Engineer: The target is the LpdD-like chaperone-like domain-containing protein from Desulfobaculum bizertense.

Target sequence: MGNESHFCFFSQKEEFSRGNIDISCFSLGADASVLISGGETPHIGALALASPHPSLANPAEVSSTCSVLALPQHREDQLARSIALRLAAAWNCVVSVACGIHIDAASSEEIQEIQMVVERLVTDAERSR

Starting binder: QVEHFMEDKAAGFTLKLEGDELFKVKNTKDKDFWPSFEKQSVDDIPKEFQEEALKIIKDRKNQ

A model of the two together, with the target as the first chain:
Amino acid sequence: MGNESHFCFFSQKEEFSRGNIDISCFSLGADASVLISGGETPHIGALALASPHPSLANPAEVSSTCSVLALPQHREDQLARSIALRLAAAWNCVVSVACGIHIDAASSEEIQEIQMVVERLVTDAERSR
Amino acid sequence: QVEHFMEDKAAGFTLKLEGDELFKVKNTKDKDFWPSFEKQSVDDIPKEFQEEALKIIKDRKNQ
Repeated sequence: MGNESHFCFFSQKEEFSRGNIDISCFSLGADASVLISGGETPHIGALALASPHPSLANPAEVSSTCSVLALPQHREDQLARSIALRLAAAWNCVVSVACGIHIDAASSEEIQEIQMVVERLVTDAERSR
Repeated sequence: QVEHFMEDKAAGFTLKLEGDELFKVKNTKDKDFWPSFEKQSVDDIPKEFQEEALKIIKDRKNQ
């Protein structure tokens, strides 16, 4: 059935005023790799790698840590971080995130629109597994 | 450059370790595409995270 060493288990796209934002999630054994791209000129602006661990405050819950690499002049590091930490905790596995959403001269309203779209896509991805 | 983050939602914090400086990160779902950073004393976080932060700092110095 799904016997490959990796496969896509969730893929979704949502439109916003300046284009689309796409998420694709791939299984890597017990772990996952996530691609998030969109806007006018998709690229890679940041990478994050997160791992889960039991919460120190409540060992019955899962928390996470991550490391983030960002290209100069790119702001996707905050998005990559947030998604990687969240999904690693939710899925209790190692998660890598490659994130690239580019919009020339985005307004604050357009940035908020991107955030809402990403929130919905990541929420759906979180629930898919 | 590589930034390291530690998050514990049960304890209600997300921390960034940059070099040997620690920052509290506002990690809300609402509207924060760009989180704010507030410098944080290592002495003011839970002891177990103090140990993790110090270990990371030590590992970076050995590179």

Analyst: All structures and effects here are model predictions, untested by experiment.

Engineer: How do K31R and F33P, in a binder loop and strand respectively, affect binding?

Analyst: The starting binder has no reliable pose, so neither old residue has known contacts. Predicted binding is essentially unaltered. The mutant also fails to settle, and the start remains the template.

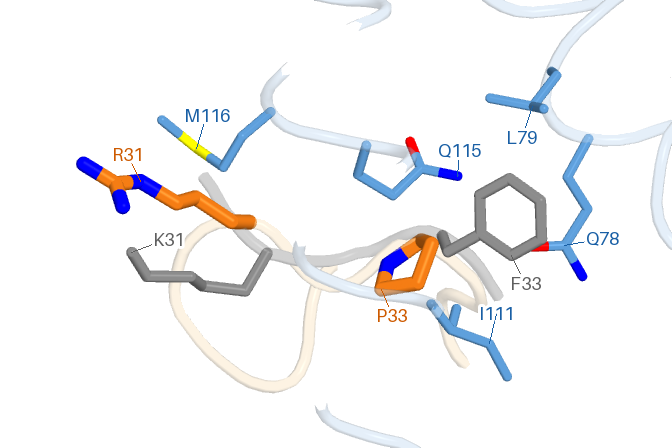
F33P and K31R near target Gln78, Leu79 and Ile111, with old side chains gray, new ones orange and target residues blue. Throughout, dashed lines are the polar contacts of just the one model drawn; some don't hold up in repeat predictions, and the text doesn't count them.

Engineer: Do D32F and P35S, in the same region, improve on the template?

Analyst: Again, there are no established contacts to lose. Yes, a predicted improvement, and both carry forward. Phe32 rests against target Leu79, while Ser35 hydrogen-bonds to target Arg81 and, through its backbone, Gln78. Either replacement could be anchoring the pose.

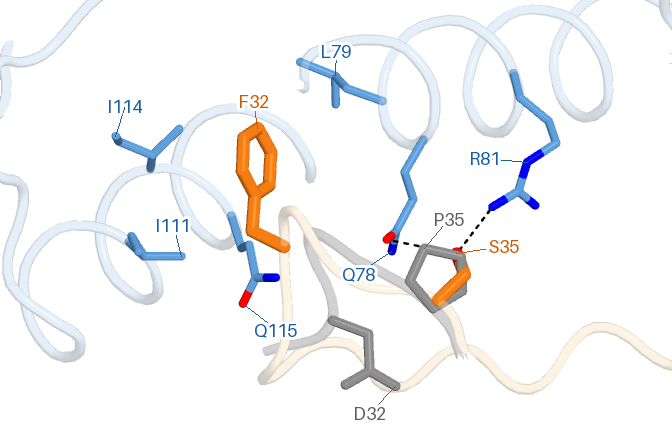
D32F and P35S near target Gln78, Leu79 and Arg81, with the old binder overlaid on the new pose.

Engineer: F32D restores the aspartate: good idea or bad?

Analyst: Phe32 lies against target Leu79. Good idea: predicted affinity rises sharply, giving a new template. Asp32 touches target Ile111, binder Met6 and Ile56 reach target His53, and binder Phe37 meets target Gln78. Only P35S now differs from the start, so serine accounts for the gain so far.

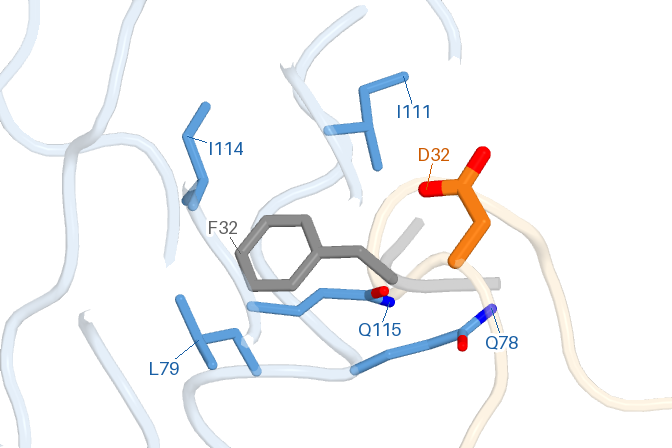
F32D near target Leu79 and Ile111.

Engineer: Characterise the strand replacements M6L and W34I.

Analyst: Met6 touches target His53 and Thr65; Trp34 lies against target Arg75, Ile101 and Ile111. Predicted binding suffers badly. Leu6 keeps only Thr65, and Ile34 just a backbone hydrogen bond to Gln78. Shorter side chains probably cannot span these surfaces, though their effects are not separated.

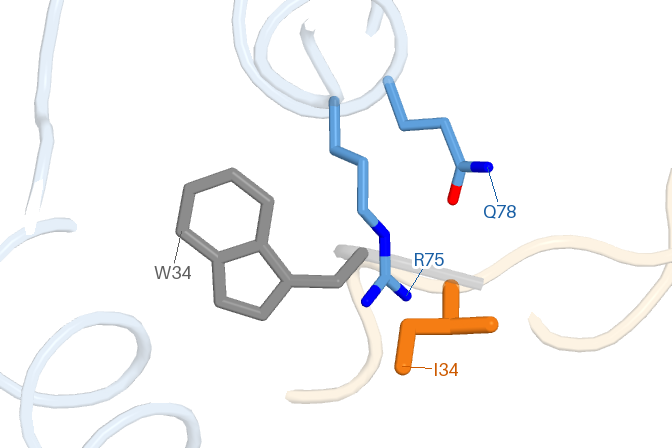
W34I near target Arg75 and Gln78, with the old binder overlaid on the new pose.

Engineer: Is F37Y an improvement?

Analyst: Phe37, on the same strand as Trp34, leans on target Gln78. No, the prediction is a big step backward. Tyr37 only grazes Gln78, and the binder loses its packing on target His53. The added hydroxyl may shift the fit in this template.

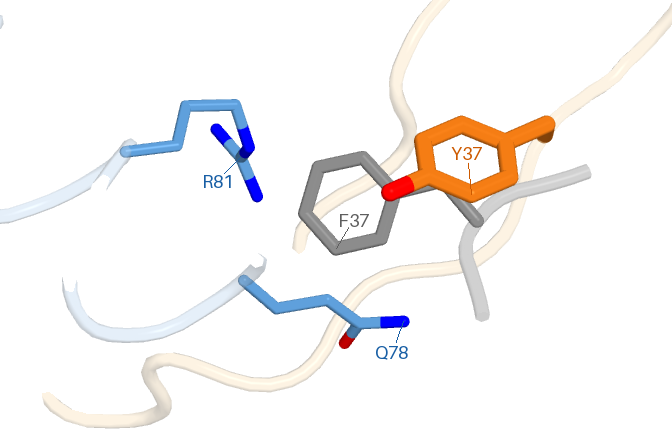
F37Y near target Gln78 and Arg81.

Engineer: A10S, F33L and S35P together: good or bad?

Analyst: Loop residue Ala10 skims target Ser55, Ala57, Asn58 and Glu61. Phe33 contacts target Leu79, Ile114 and Gln115, and Ser35's backbone bonds to Gln78. Bad: predicted binding plummets, and no dependable pose remains. Proline cannot donate a backbone hydrogen bond, which may matter here, but the other replacements could contribute.

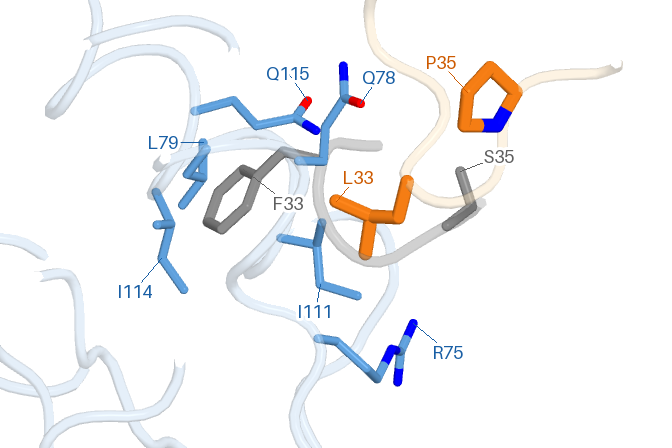
F33L and S35P near target Gln78, Leu79, Ile114 and Gln115.

Engineer: What do E3L and E48A do?

Analyst: Glu3, in the binder's first strand, pairs backbones with target Val68 and sits near the like-charged Asp77. Helical Glu48 has no lasting contact. Binding is predicted to weaken greatly. Leu3 keeps the pairing and Ala48 touches target Leu56, but binder Arg60 loses packing on target Leu49 and Ala50. Removing an apparent repulsion evidently guarantees nothing.

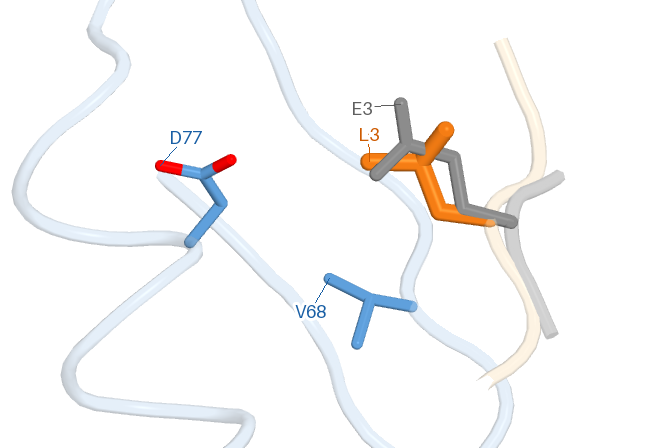
E3L near target Val68 and Asp77.

Engineer: Does E3Q with F5L and R60H beat the template?

Analyst: Glu3 sits as before. Phe5 pairs backbones with target Cys66 and covers Val68 and Arg81. Helical Arg60 touches target Leu49, Ala50 and Thr65, hydrogen-bonding to Ser51 and the Leu49 backbone. No, a large predicted setback, with no trustworthy pose. Shrinking positions 5 and 60 together may remove too much support.

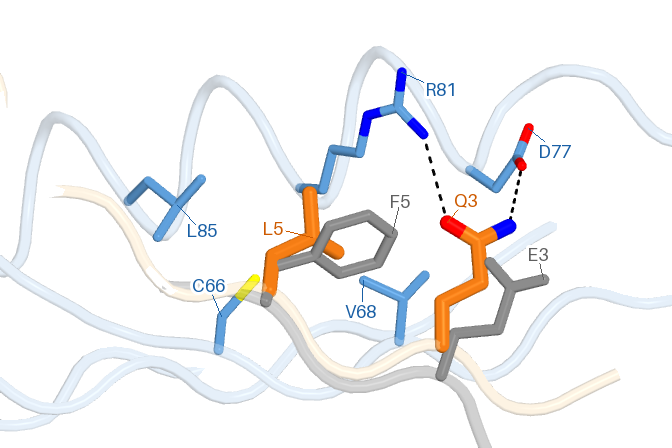
F5L and E3Q near target Cys66, Val68, Asp77 and Arg81.

Engineer: Is Q1N a good idea?

Analyst: The binder's terminal Gln1 merely brushes target Val68 and Leu69. Bad idea: predicted binding drops steeply. Asn1 brushes the same residues, while packing on target His53 and Gln78 disappears elsewhere. The local contacts don't explain this.

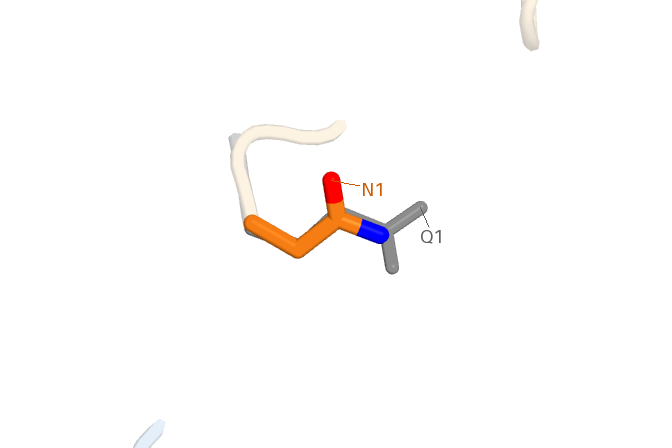
Q1N, with no target residue close enough to be drawn.

Engineer: Describe the effect of H4R, F5L and R60M.

Analyst: Strand residue His4 hydrogen-bonds to target Ser67, Phe5 covers target Val68 and Arg81, and Arg60 bonds to target Leu49 and Ser51. Predicted binding suffers. Arg4 only touches Ser67, Leu5 trades Val68 for packing on Cys66, and Met60 lies on Thr65 and Cys66. Both mutants containing Leu5 lose ground, suggesting that the ring matters without isolating it.

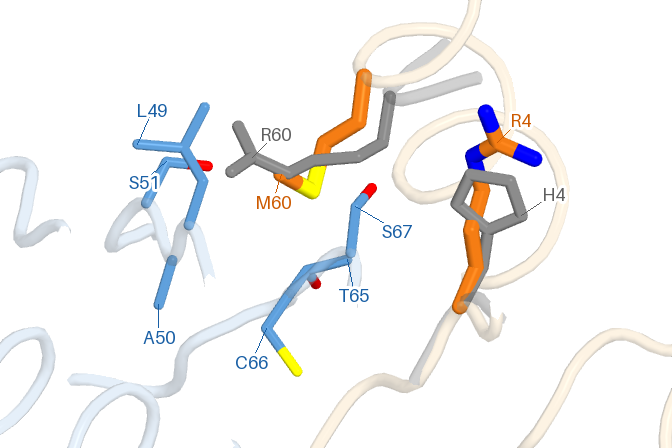
R60M and H4R near target Ser51, Thr65, Cys66 and Ser67.

Engineer: Are A10V and W34E an improvement?

Analyst: Ala10 skims the target loop around Ala57, and Trp34 spans target Arg75, Ile101 and Ile111. No, predicted binding is far weaker. Val10 sits more snugly on that loop, but Glu34 keeps only a backbone bond to Gln78. A small charged group probably cannot replace a broad ring against isoleucines.

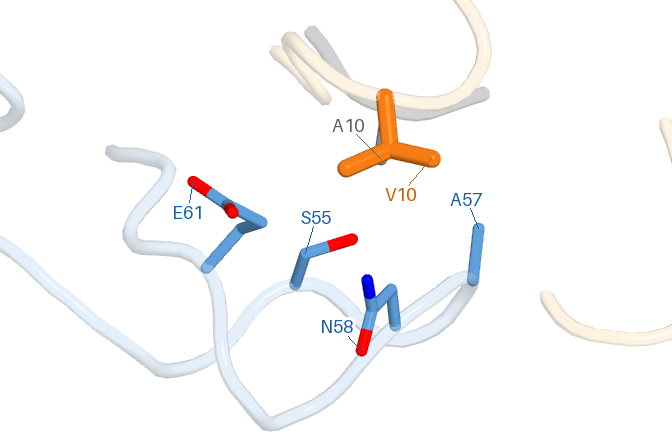
A10V near target Ser55, Ala57, Asn58 and Glu61.

Engineer: E3M with F37H: good or bad?

Analyst: Glu3 pairs with target Val68 near Asp77, and Phe37 rests on target Gln78. Neither: predicted binding holds steady, so the template stays. Met3 keeps the pairing and adds packing on Val68 and Asp77, while His37 has no persistent contact. A gain and a loss may cancel.

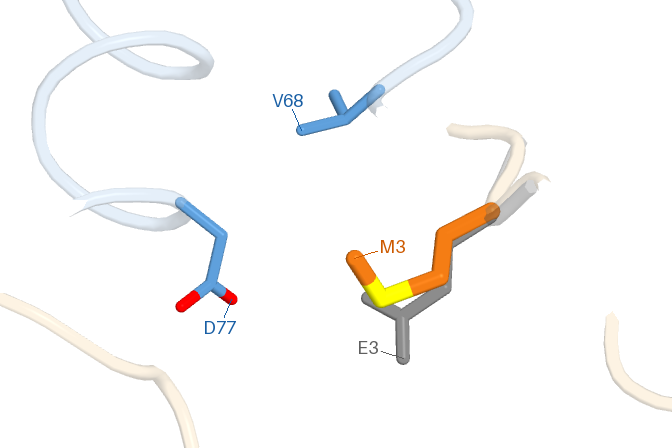
E3M near target Val68 and Asp77.

Engineer: How does E52Q affect binding?

Analyst: Glu52, on the binder's helix, touches target Leu56. Predicted binding improves, and this becomes the template. Gln52 keeps that contact, and binder Ala10 settles on target Glu61, although some packing elsewhere is lost. A neutral amide is probably easier to bury beside leucine than a charge.

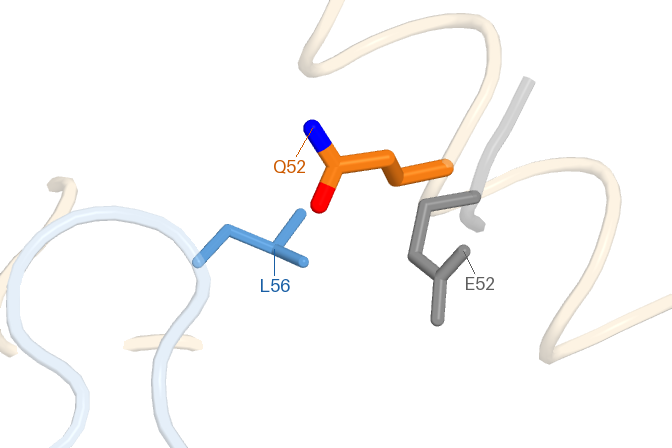
E52Q beside target Leu56.

Engineer: Is H4Y better than that template?

Analyst: His4 hydrogen-bonds to target Ser67. No, it is predicted to be on par and is not kept. Tyr4 rests against Ser67 instead, binder Asn27 gains a bond to target Gln78, and Phe37 loses its contact there. The Ser67 hydrogen bond seems replaceable.

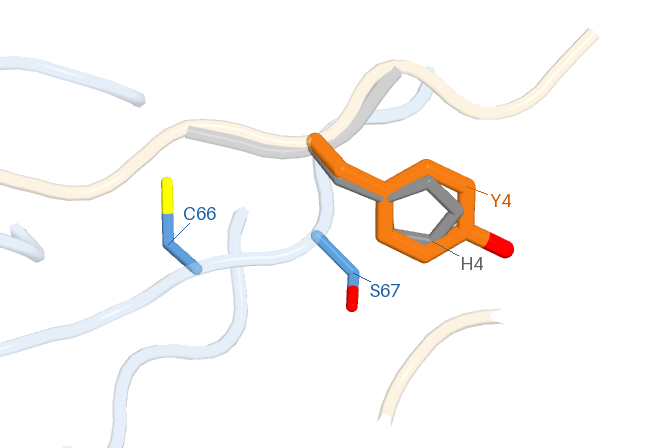
H4Y near target Cys66 and Ser67.

Engineer: Good or bad: S35P, F37Y and R60M?

Analyst: Ser35 and Phe37 both engage target Gln78. Arg60 now touches target Thr65 and Cys66 and hydrogen-bonds to Leu49, Ser51, Thr65 and Ser67. Good: predicted affinity rises, and all three carry forward. Pro35 meets target Gln115, Tyr37 rests on Gln78, and Met60 keeps the Thr65 and Cys66 packing. Each appeared in a losing mutant, so their value seems to depend on the surrounding sequence.

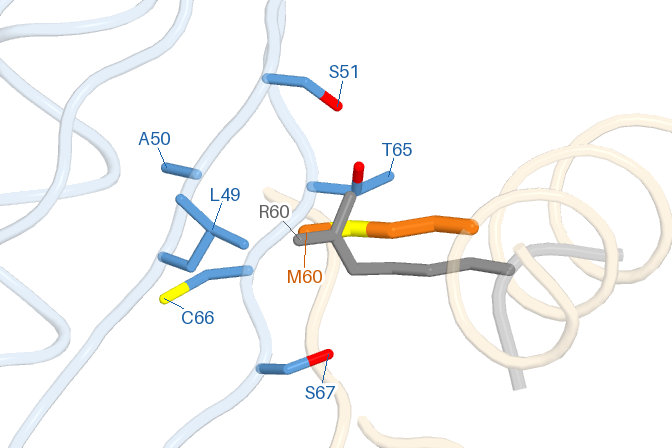
R60M near target Ser51, Thr65, Cys66 and Ser67.

Engineer: Characterise F33G with I57L.

Analyst: Phe33 now touches target Ser108 and bonds through its backbone to Gln115; helical Ile57 hardly reaches target Thr65. Predicted binding improves, and both join the template. Gly33 only grazes target Ile111, but Leu57 packs against Thr65, and binder Phe13 gains target Leu56. Leucine's shape may fit better, or glycine may let the strand adjust.

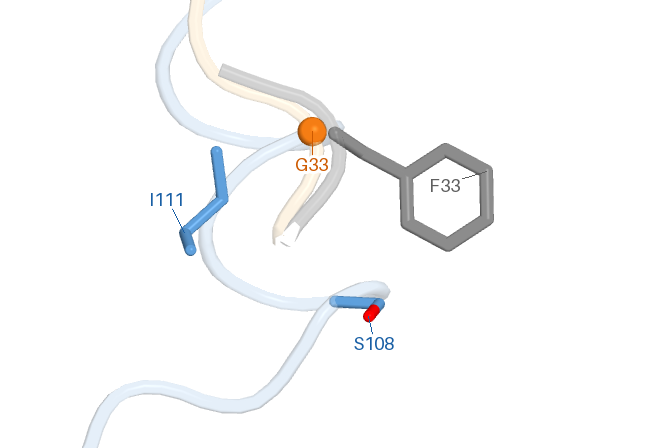
F33G near target Ser108 and Ile111.

Engineer: Do E3D, E7V and D8Y improve on it?

Analyst: Glu3 pairs with target Val68 and now hydrogen-bonds to Gln78. Glu7 pairs with target Ser64 and touches Leu85. Asp8 contacts target Ser63 and bonds to Ser55 and the Leu56 backbone. No, a major predicted step backward. Backbone pairing survives and Val7 still packs, but Asp3 loses Gln78 and Tyr8 only brushes Ser63. The lost side-chain hydrogen bonds are the likely cost.

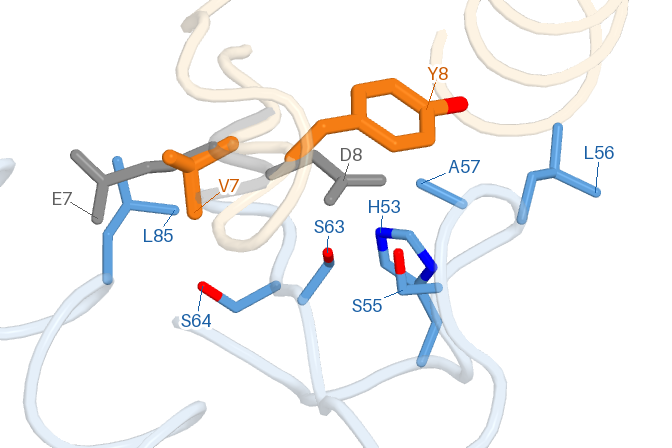
E7V and D8Y near target Ser55, Leu56, Ser63, Ser64 and Leu85.

Engineer: Which design is best overall?

Analyst: The template carrying F33G, F37Y, E52Q, I57L and R60M, with positions 32 and 35 back at their starting residues. It has a confident modelled interface and far stronger predicted binding than the start.

Final binder: QVEHFMEDKAAGFTLKLEGDELFKVKNTKDKDGWPSYEKQSVDDIPKEFQEQALKILKDMKNQ

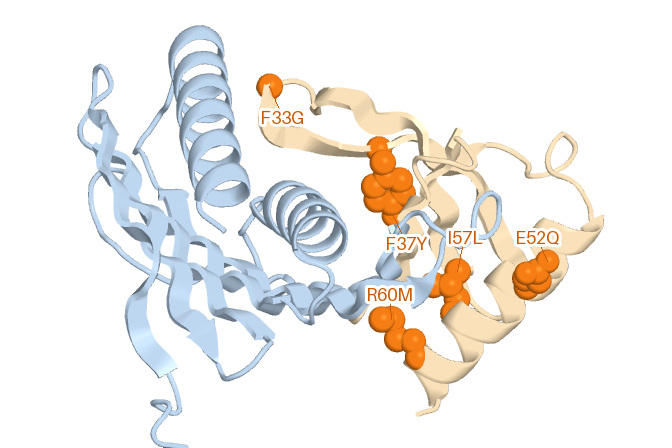
The final complex, with the target pale blue, the binder pale orange and side chains differing from the start as orange spheres.

Engineer: What does this target want from a binder?

Analyst: The predictions favor a strand whose positions 3, 5 and 7 pair backbones with target Val68, Cys66 and Ser64. Along it, they favor aromatic Phe5 over target Val68 and Arg81, long Met6 reaching His53, and small, polar Asp8 bonding to Ser55.

Binder Trp34 supplies a broad ring against target Arg75, Ile101 and Ile111, with Asp30 and Asp32 forming salt bridges to Arg75. On the helix, the predictions favor neutral Gln52 beside target Leu56 and hydrophobic Leu57 and Met60 over Thr65.

They argue against shrinking Trp34 or Phe5, putting bulk at position 8, or shortening Gln1, though only the last is isolated. Binder positions 35, 37 and 60 are best judged together, in the template that will carry them.